Biochemist: The target is an SRPBCC family protein from Pseudomonadota: MIDPHCHSSSIMVERPAAVAFELMSDGLKQGQWAWGSLNRTELEPGLFCGTSTFTGKQTFVRLNVDRPRFQVDYEVGPAKDAMQFRNMSRVIPGELLRMGPDKCVVTLLTWRLETQTDAEWIQFGTIHEAEMFLIKGILERA

The starting design is a 66-residue minibinder: MFREIIDRFLAFLDNEELLDKFFDAVEELLEFAKSPDYSPDFDRDKFRYFAEELLERAREVRDEFR

Predicted starting complex, target first:
């Protein structure tokens, strides 16, 4: 790792980018696979609450969607008034990578908080790696 | 209970290669749950129980592929 401040996990998905982006930009659908905030309800447009597999407590997630870039910024926190930017997703259409229109690359990013120990940091990155396989499975199952 | 979540995850992983990769990632997470450096914000016992049940059920599904 060249810089220990950001962890990225990427996976190629054999579906068009728009299909993948629909999953990544839908806060309720993310409650199917996001271990830190499963089984979400929508509290208001773009704001969700789910249950963390890791703490057993509620986790609040706000999505800030940039549809032209297939990008979503995620704010996360233990309460509606205690959220902070933590994660980002980006979908790159396969056309831009010479893979063709029926493939894309989905990337999850997380940034390290200064208060995280090395073990906590590595653990969050590994969680994202496990989640990439769930995301691919969801998108490719028929 | 975690059973519905586990069944959902495994339903998403409907081919052997994808299931194997997921299994390996969960095993790595379980090793962190056993580490003395495990985060104080995480409920170690709750996550360990979830991960162990997930891996046990995943083994059963993987055996059906083979």
């Amino acid at each position: 790792m060249i810089d220990p401040h950001c962890h990225s996990s990427s996976i190629m998905v054999e579906r068009p980018a728009a299909v993948a982006f629909e999953l990544m930009s839908d806060g309720l659908k993310q409650g199917q696979w996001a271990w830190g905030s499963l089984n979400r309800t929508e509290l208001e447009p773009g704001l969700f609450c789910g249950t963390s597999t890791f703490t057993g407590k509620q986790t609040f997630v706000r999505l800030n969607v940039d549809r032209p870039r297939f990008q979503v910024d995620y704010e996360v926190g233990p309460a509606k008034d205690a959220m902070q930017f933590r994660n980002m997703s980006r979908v790159i259409p396969g056309e831009l990578l010479r893979m063709g229109p029926d493939k894309c690359v989905v990337t999850l990013l997380t940034w390290r908080l200064e208060t995280q120990t090395d073990a906590e940091w590595i653990q969050f990155g590994t969680i994202h790696e496990a989640e990439m396989f769930l995301i691919k499975g969801i998108l490719e199952r028929a | 209970m975690f059973r519905e979540i586990i069944d959902r995850f495994l339903a998403f992983l409907d081919n052997e290669e994808l299931l194997d990769k997921f299994f390996d990632a969960v095993e790595e997470l379980l090793e962190f749950a056993k580490s003395p450096d495990y985060s104080p914000d995480f409920d170690r016992d709750k996550f360990r129980y979830f991960a162990e049940e997930l891996l046990e059920r995943a083994r059963e599904v993987r055996d059906e592929f083979r």

Where does it sit?

Structural biologist: Its three helices and their loops cover the target's Trp35 and Leu38, the loop around Phe54, and the helix carrying Gln123, Phe133 and Leu134. Structures and outcomes alike are computed, not measured, with each mutation's effect inferred from how a prediction rates the interface. Every round starts from the best design so far, the reference.

Biochemist: Do the binder mutations Val26→Arg and Phe47→Ala strengthen binding?

Structural biologist: Both original residues lie against target Trp35, and Phe47 also meets target Phe54. No, predicted binding gets far weaker. The variant cannot be placed reliably, but adding a charge and removing a ring beside tryptophan plausibly spoils a hydrophobic patch.

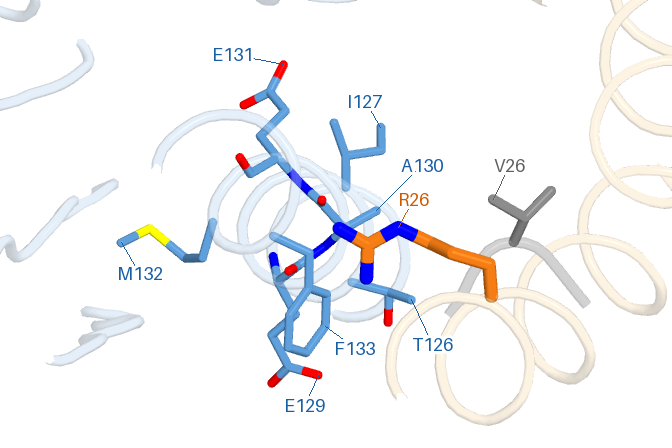
Val26→Arg laid onto the reference pose near target Ile127 and Ala130, with the old side chain gray, the new one orange and target residues blue. These views use one predicted model apiece and draw its polar contacts as dashes; the discussion ignores those that don't recur across predictions.

Biochemist: What does Phe22→Val do to affinity?

Structural biologist: Phe22, on the binder's second helix, nestles among target Trp35, Ala130, Phe133 and Leu134. The mutation reduces predicted affinity. Valine only grazes Ala130 and Phe133, and is probably too short to fill this nonpolar space.

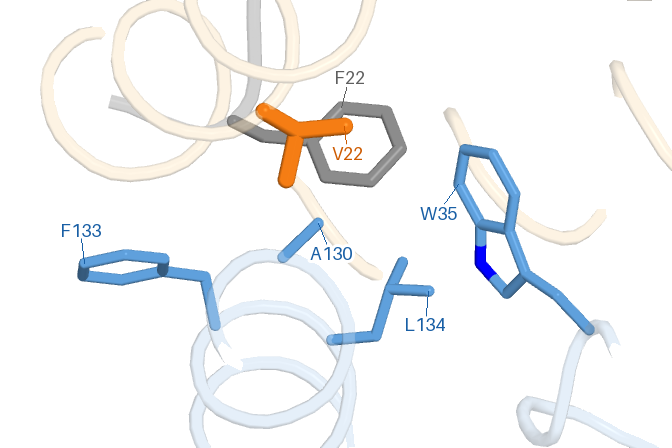
Phe22→Val among target Trp35, Ala130, Phe133 and Leu134.

Biochemist: Is the variant combining Phe9→Ile and Phe22→Val a weaker or stronger partner?

Structural biologist: Phe9, on the first helix, touches target Leu38 and shares target Trp35 and Leu134 with Phe22. Much weaker, the prediction suggests. Ile9 misses Leu38, and Val22 retains just Trp35. The drop exceeds that for Val22 alone, so losing the Phe9 ring seems to add its own cost.

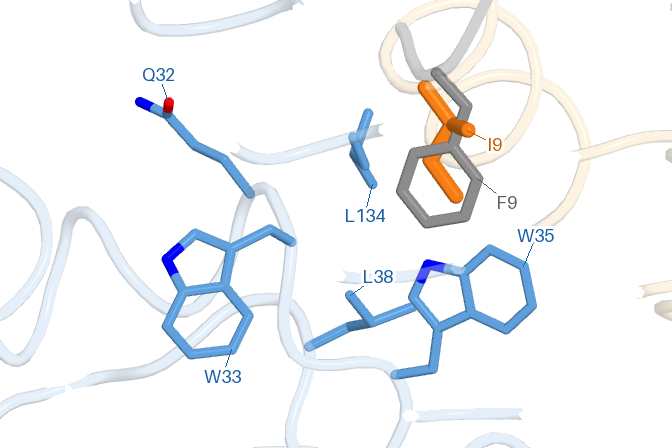
Phe9→Ile beside target Trp35, Leu38 and Leu134.

Biochemist: Would Glu28→His with Phe42→Tyr strengthen the binder's grip?

Structural biologist: Glu28 rests on target Thr126, near the like charge of target Glu129, while loop residue Phe42 meets target Phe54, Gln123 and Phe124. No, modelled binding stays roughly where it was. His28 keeps Thr126 without the repulsion, and Tyr42 loses Phe124. The effects may cancel, or both may be small.

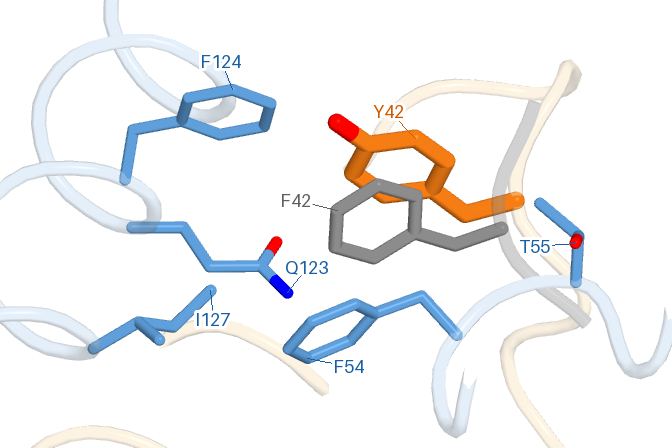
Phe42→Tyr beside target Phe54, Gln123 and Phe124.

Biochemist: Would Val26→Phe with Phe32→Trp count as affinity-maturing?

Structural biologist: Val26 contacts target Trp35, and Phe32, further along the second helix, contacts target Ile122 and Gln123. No, predicted affinity erodes sharply. Phe26 still meets Trp35, and Trp32 lies on target Ala119 and Ile122, but binder Tyr38, Phe42 and Leu54 all lose packing. The combined bulk may hold these neighbors off the surface.

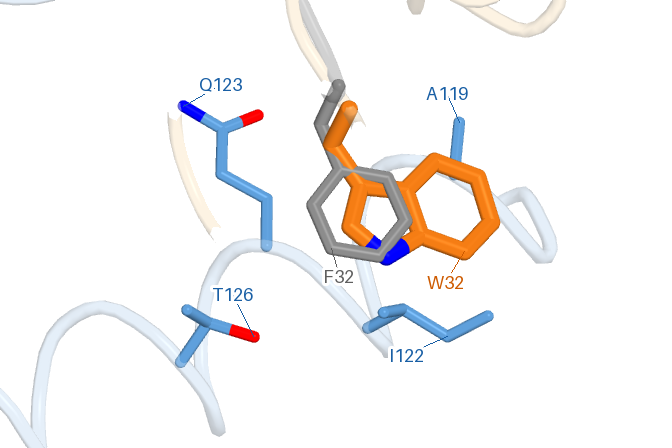
Phe32→Trp near target Ala119, Ile122 and Gln123.

Biochemist: Does Phe9→Met strengthen binding?

Structural biologist: The ring spans target Trp35, Leu38 and Leu134. No, computed binding gets far weaker. Methionine loses Leu38, and binder Arg8 and Leu13 stop packing against target Gln32 and Phe133, respectively. A flexible hydrophobic chain apparently cannot stand in for a broad, rigid ring here.

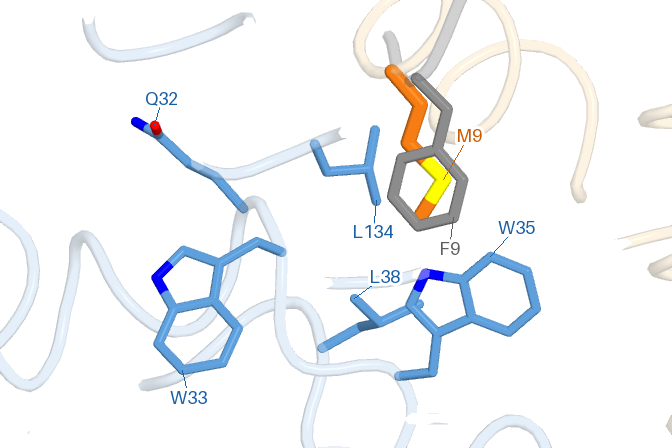
Phe9→Met beside target Trp35, Leu38 and Leu134.

Biochemist: What do Leu13→Trp and Asp41→Asn do to affinity?

Structural biologist: Both sit in binder loops, Leu13 against target Phe133 and Leu134, Asp41 just brushing target Thr55. They greatly reduce predicted affinity. No dependable arrangement emerges, so contacts cannot explain it, though tryptophan may be too large for leucine's place.

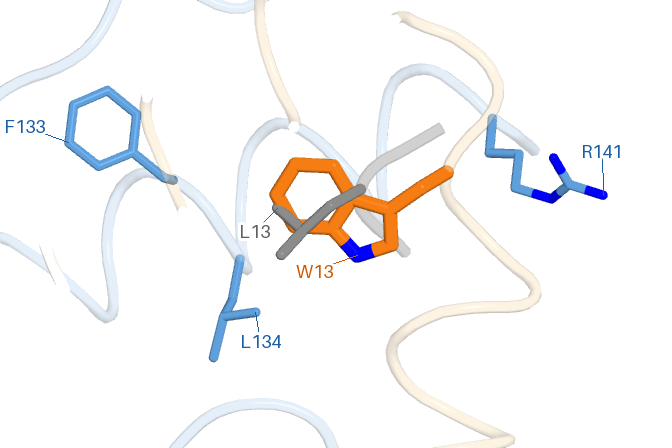
Leu13→Trp near target Phe133, Leu134 and Arg141.

Biochemist: Is the Tyr38→Leu, Asp41→Glu variant a weaker or stronger partner?

Structural biologist: In the loop before the binder's third helix, Tyr38 leans on target Gln123, and Asp41 hardly reaches target Thr55. Stronger, by the prediction, and it becomes the reference. Binder Leu38 settles against target Ala119 and Glu120, while Glu41 skims target Phe54, Thr55 and Lys57. Binder Asp37 and Ser39 gain backbone hydrogen bonds to target Thr117 and Glu120, respectively, though Ser39 loses its earlier contacts. The loop may seat better, but neither mutation can be credited alone.

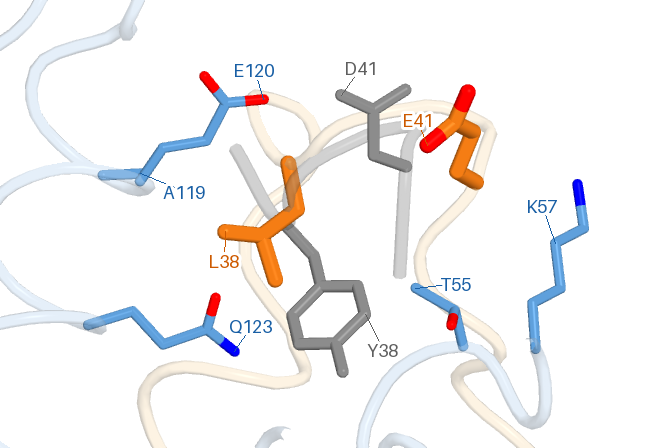
Tyr38→Leu and Asp41→Glu near target Thr55, Lys57, Ala119 and Glu120.

Biochemist: Would Ser39→Gly tighten the grip?

Structural biologist: Ser39 now has that backbone hydrogen bond to target Glu120. Yes, predicted binding strengthens, and Gly39 joins the reference. Glycine itself scarcely meets Glu120, but binder Glu41 gains a salt bridge with target Lys57. Glycine's backbone freedom may let the loop position its other residues better.

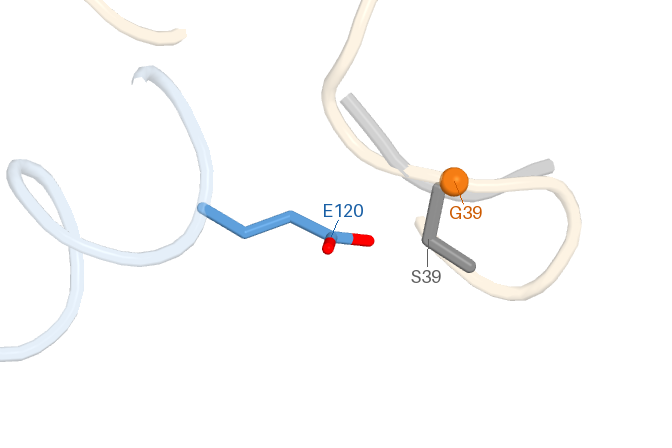
Ser39→Gly beside target Glu120.

Biochemist: Would Phe32→Gly with Lys46→Ile mature affinity?

Structural biologist: In this reference, Phe32 touches target Ile122, and Lys46, on the third helix, grazes target Gly56. Yes, computed affinity improves, and both are carried forward. Ile46 packs against target Thr55. Gly32 makes little contact, but binder Leu29 gains packing and a backbone hydrogen bond with target Gln123, while the bridge to target Lys57 disappears. Less bulk may let the second helix settle, or isoleucine may suit threonine's methyl group; the pair leaves that open.

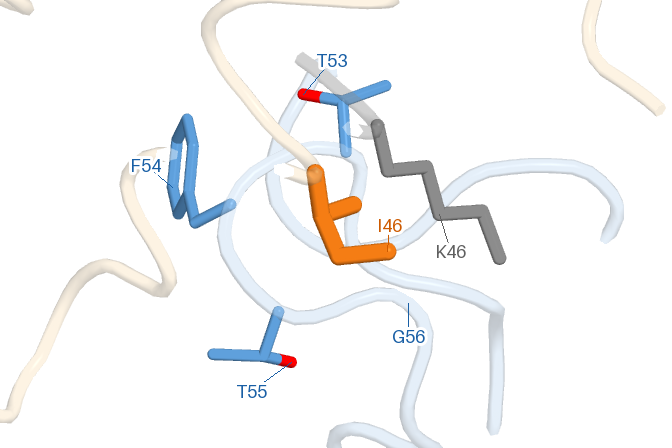
Lys46→Ile near target Thr55 and Gly56.

Biochemist: Do Phe9→Leu and Leu38→Met in the binder strengthen binding?

Structural biologist: Phe9 still spans target Trp35, Leu38 and Leu134, while the binder's own Leu38 meets target Ala119, Glu120 and Gln123. No, predicted binding gets weaker. Met38 keeps the same partners, whereas Leu9 retains only Leu134. That points toward the missing ring, without isolating it.

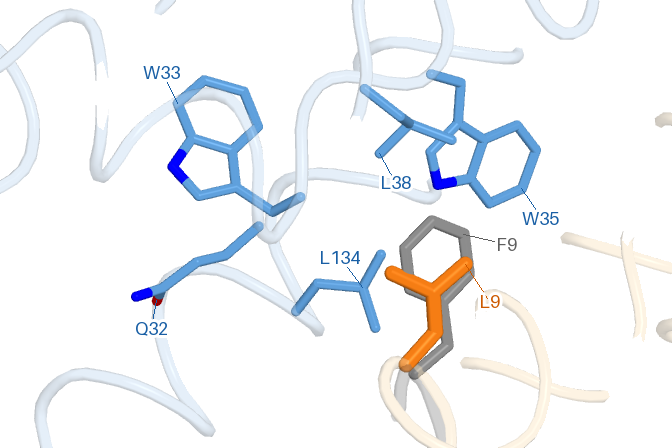
Phe9→Leu beside target Trp35, Leu38 and Leu134.

Biochemist: What happens to affinity with Asp14→Leu and Glu28→Tyr?

Structural biologist: Loop residue Asp14 forms a salt bridge with target Arg141, and Glu28 rests on target Thr126. Predicted affinity is essentially unchanged, so the reference stays. Leu14 lies against target Gly137, Glu140 and Arg141, and Tyr28 keeps Thr126. New packing perhaps offsets the lost charge pair.

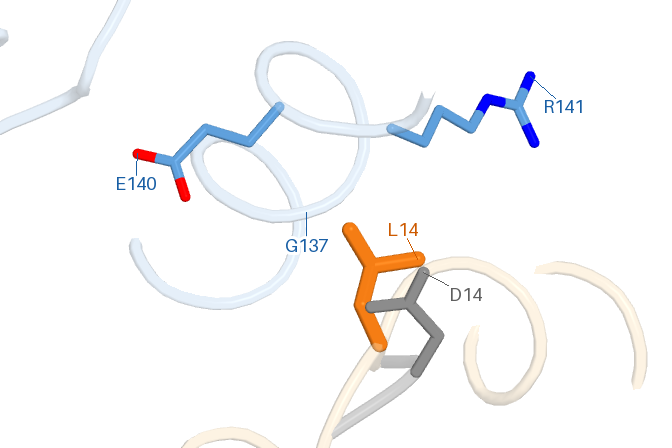
Asp14→Leu near target Gly137, Glu140 and Arg141.

Biochemist: Do Phe9→Met and Glu41→Phe make a weaker or stronger partner?

Structural biologist: Phe9 occupies its patch by target Trp35. Glu41 now forms a salt bridge with target Arg86, hydrogen-bonds to target Gln116, and lies against target Glu120 and Phe124. The partner is predicted to be far weaker. Phe41 trades the Arg86 and Gln116 bonds for packing on target Leu113, Thr115 and Gln116. Met9 keeps the ring's partners this time, but binder Leu13 again loses target Phe133. Since Met9 alone is costly in the starting design, Phe41's share is uncertain.

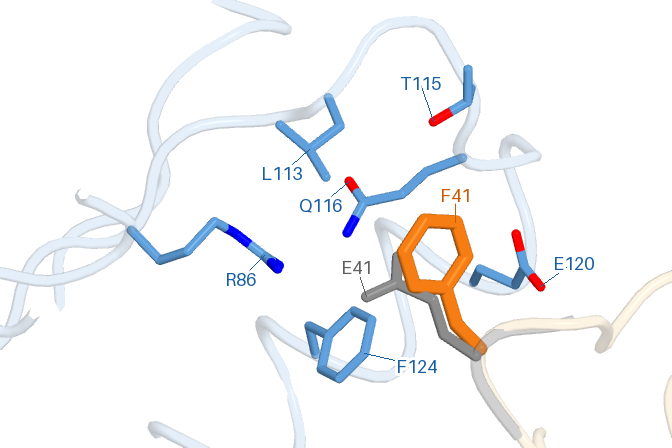
Glu41→Phe among target Arg86, Gln116, Glu120 and Phe124.

Biochemist: Would Phe22→Tyr with Phe50→Ile strengthen the grip?

Structural biologist: Phe22 sits among target Trp35, Ala130, Phe133 and Leu134, and Phe50, on the third helix, covers target Trp35 and Thr53. No, the modelled grip weakens greatly. Tyr22 hydrogen-bonds to Trp35 instead of packing against it, and binder Leu29 loses Trp35 too. Ile50 keeps its partners. A hydroxyl may be unwelcome in this nonpolar cluster, although the smaller Ile50 could contribute.

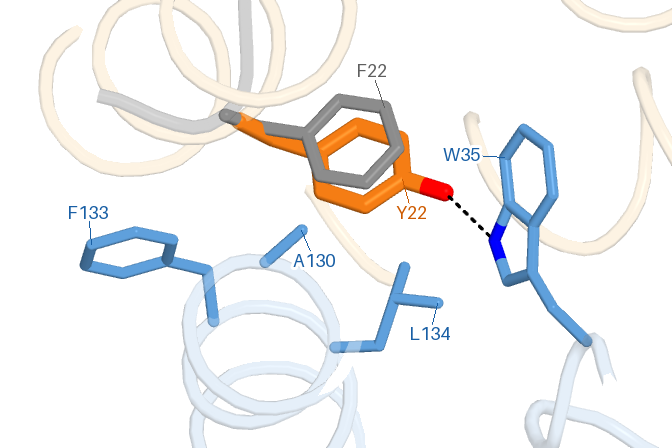
Phe22→Tyr among target Trp35, Ala130, Phe133 and Leu134.

Biochemist: Would Ile5→Asn be considered affinity-maturing?

Structural biologist: Ile5, early in the first helix, touches target Leu38. No, predicted affinity stays flat. Asn5 keeps that contact and hydrogen-bonds to target Asn39, while binder Arg8 loses its bond to the backbone of target Gln32. The position seems to tolerate a polar residue without profiting from it.

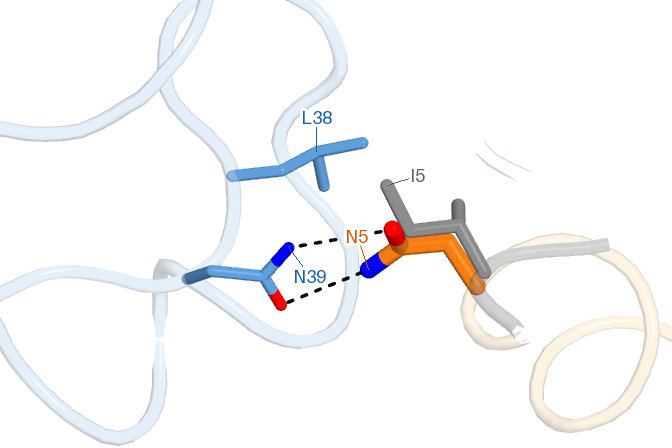
Ile5→Asn beside target Leu38 and Asn39.

Biochemist: Does Ala11→Asp strengthen binding?

Structural biologist: Ala11, on the same helix, makes a backbone hydrogen bond to target Arg141. No, computed binding stays about the same. Asp11 forms a salt bridge there instead. Binder Asp14 already pairs with that arginine, so another acid may add little.

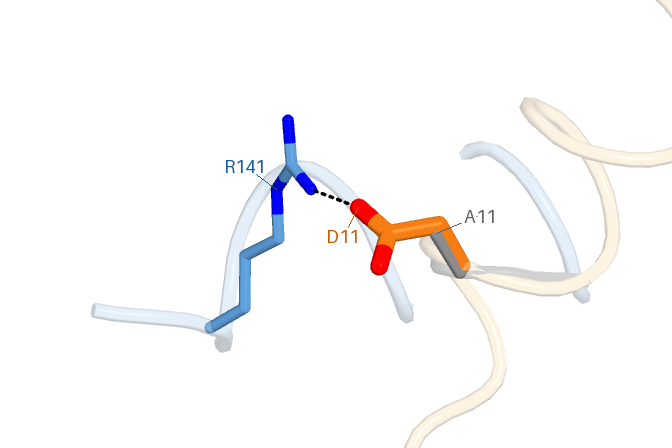
Ala11→Asp beside target Arg141.

Biochemist: What do Ala11→Leu and Ala25→Leu do to affinity?

Structural biologist: Ala11 has that backbone bond, and Ala25, on the second helix, faces target Ala130. They leave expected affinity about where it is. Leu11 adds packing against target Arg141, and Leu25 reaches target Thr126, Glu129, Ala130 and Phe133. However, binder Glu28 loses Thr126 and binder Arg8 its bond to target Gln32, which may offset the gains.

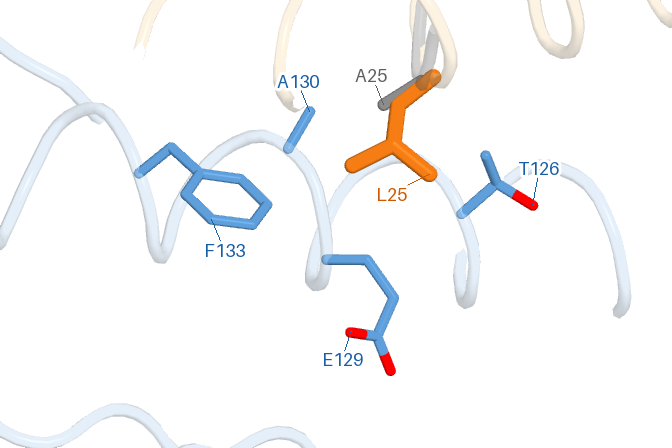
Ala25→Leu near target Thr126, Glu129, Ala130 and Phe133.

Biochemist: Is the Phe22→His, Glu41→Thr variant a weaker or stronger partner?

Structural biologist: Phe22 fills the space by target Trp35 and Leu134, and Glu41 bonds to target Arg86 and Gln116. Far weaker, it appears from the prediction, which yields no trustworthy placement to inspect. Histidine is probably too polar for that space, and threonine lacks glutamate's reach and charge, but their effects cannot be separated.

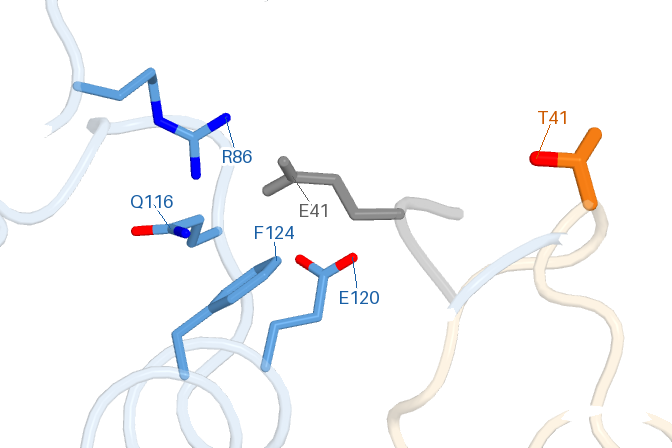
Glu41→Thr laid onto the reference pose near target Arg86, Gln116 and Glu120.

Biochemist: Would Phe9→Ile with Ser35→Arg strengthen the grip?

Structural biologist: Phe9 links target Trp35, Leu38 and Leu134, while binder loop residue Ser35 only brushes target Ala119. No, the predicted grip is much weaker. Arg35 rests against Ala119, but Ile9 holds only Leu134, and binder Leu13 and Phe22 lose packing. As with the other replacements of Phe9, removing the ring seems to unsettle its neighbors.

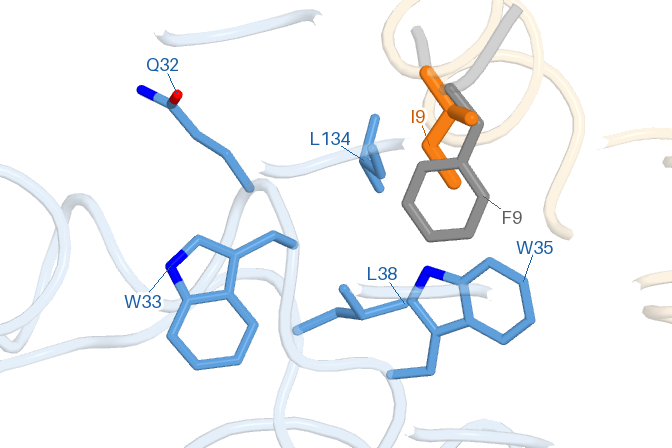
Phe9→Ile near target Gln32, Trp35, Leu38 and Leu134.

Biochemist: Which design comes out best overall?

Structural biologist: The reference carrying Phe32→Gly, Tyr38→Leu, Ser39→Gly, Asp41→Glu and Lys46→Ile. Its interface is confidently modelled, and it is predicted to bind far better than the start: MFREIIDRFLAFLDNEELLDKFFDAVEELLEGAKSPDLGPEFDRDIFRYFAEELLERAREVRDEFR

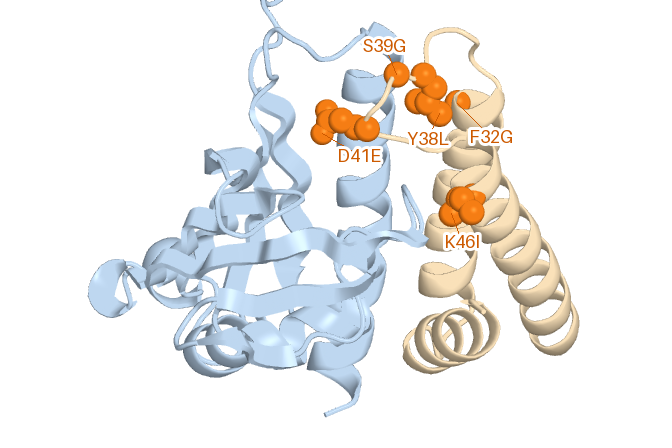
The whole final complex, with the target pale blue, the binder pale orange and side chains that differ from the start as orange spheres.

Biochemist: So what does this target want from a binder?

Structural biologist: The predictions favor phenylalanine at binder positions 9 and 22, bridging target Trp35 and Leu134. Every variant replacing either fares worse, including single mutations. Binder Leu29, Phe47, Phe50 and Leu54 complete the hydrophobic cover over Trp35, and Leu13 meets target Phe133 and Leu134, though none of these is tested alone.

The predicted gains lie in and around the binder loop between the second and third helices. Glycine at 39 helps by itself. Leucine at 38 with glutamate at 41, which ends up beside target Arg86 and Gln116, is favored as a pair, as is glycine at 32 with isoleucine at 46.

Binder positions 5, 11, 14, 25 and 28 accept the mutations tried without predicted benefit, so extra contacts alone are not enough. Above all, the predictions argue against aliphatic replacements at 9 and 22. More tentatively, since the evidence comes from paired mutations, they disfavor polar rings at 22, smaller residues at 47 and 50, charge at 26, and added bulk at 13, 26 or 32.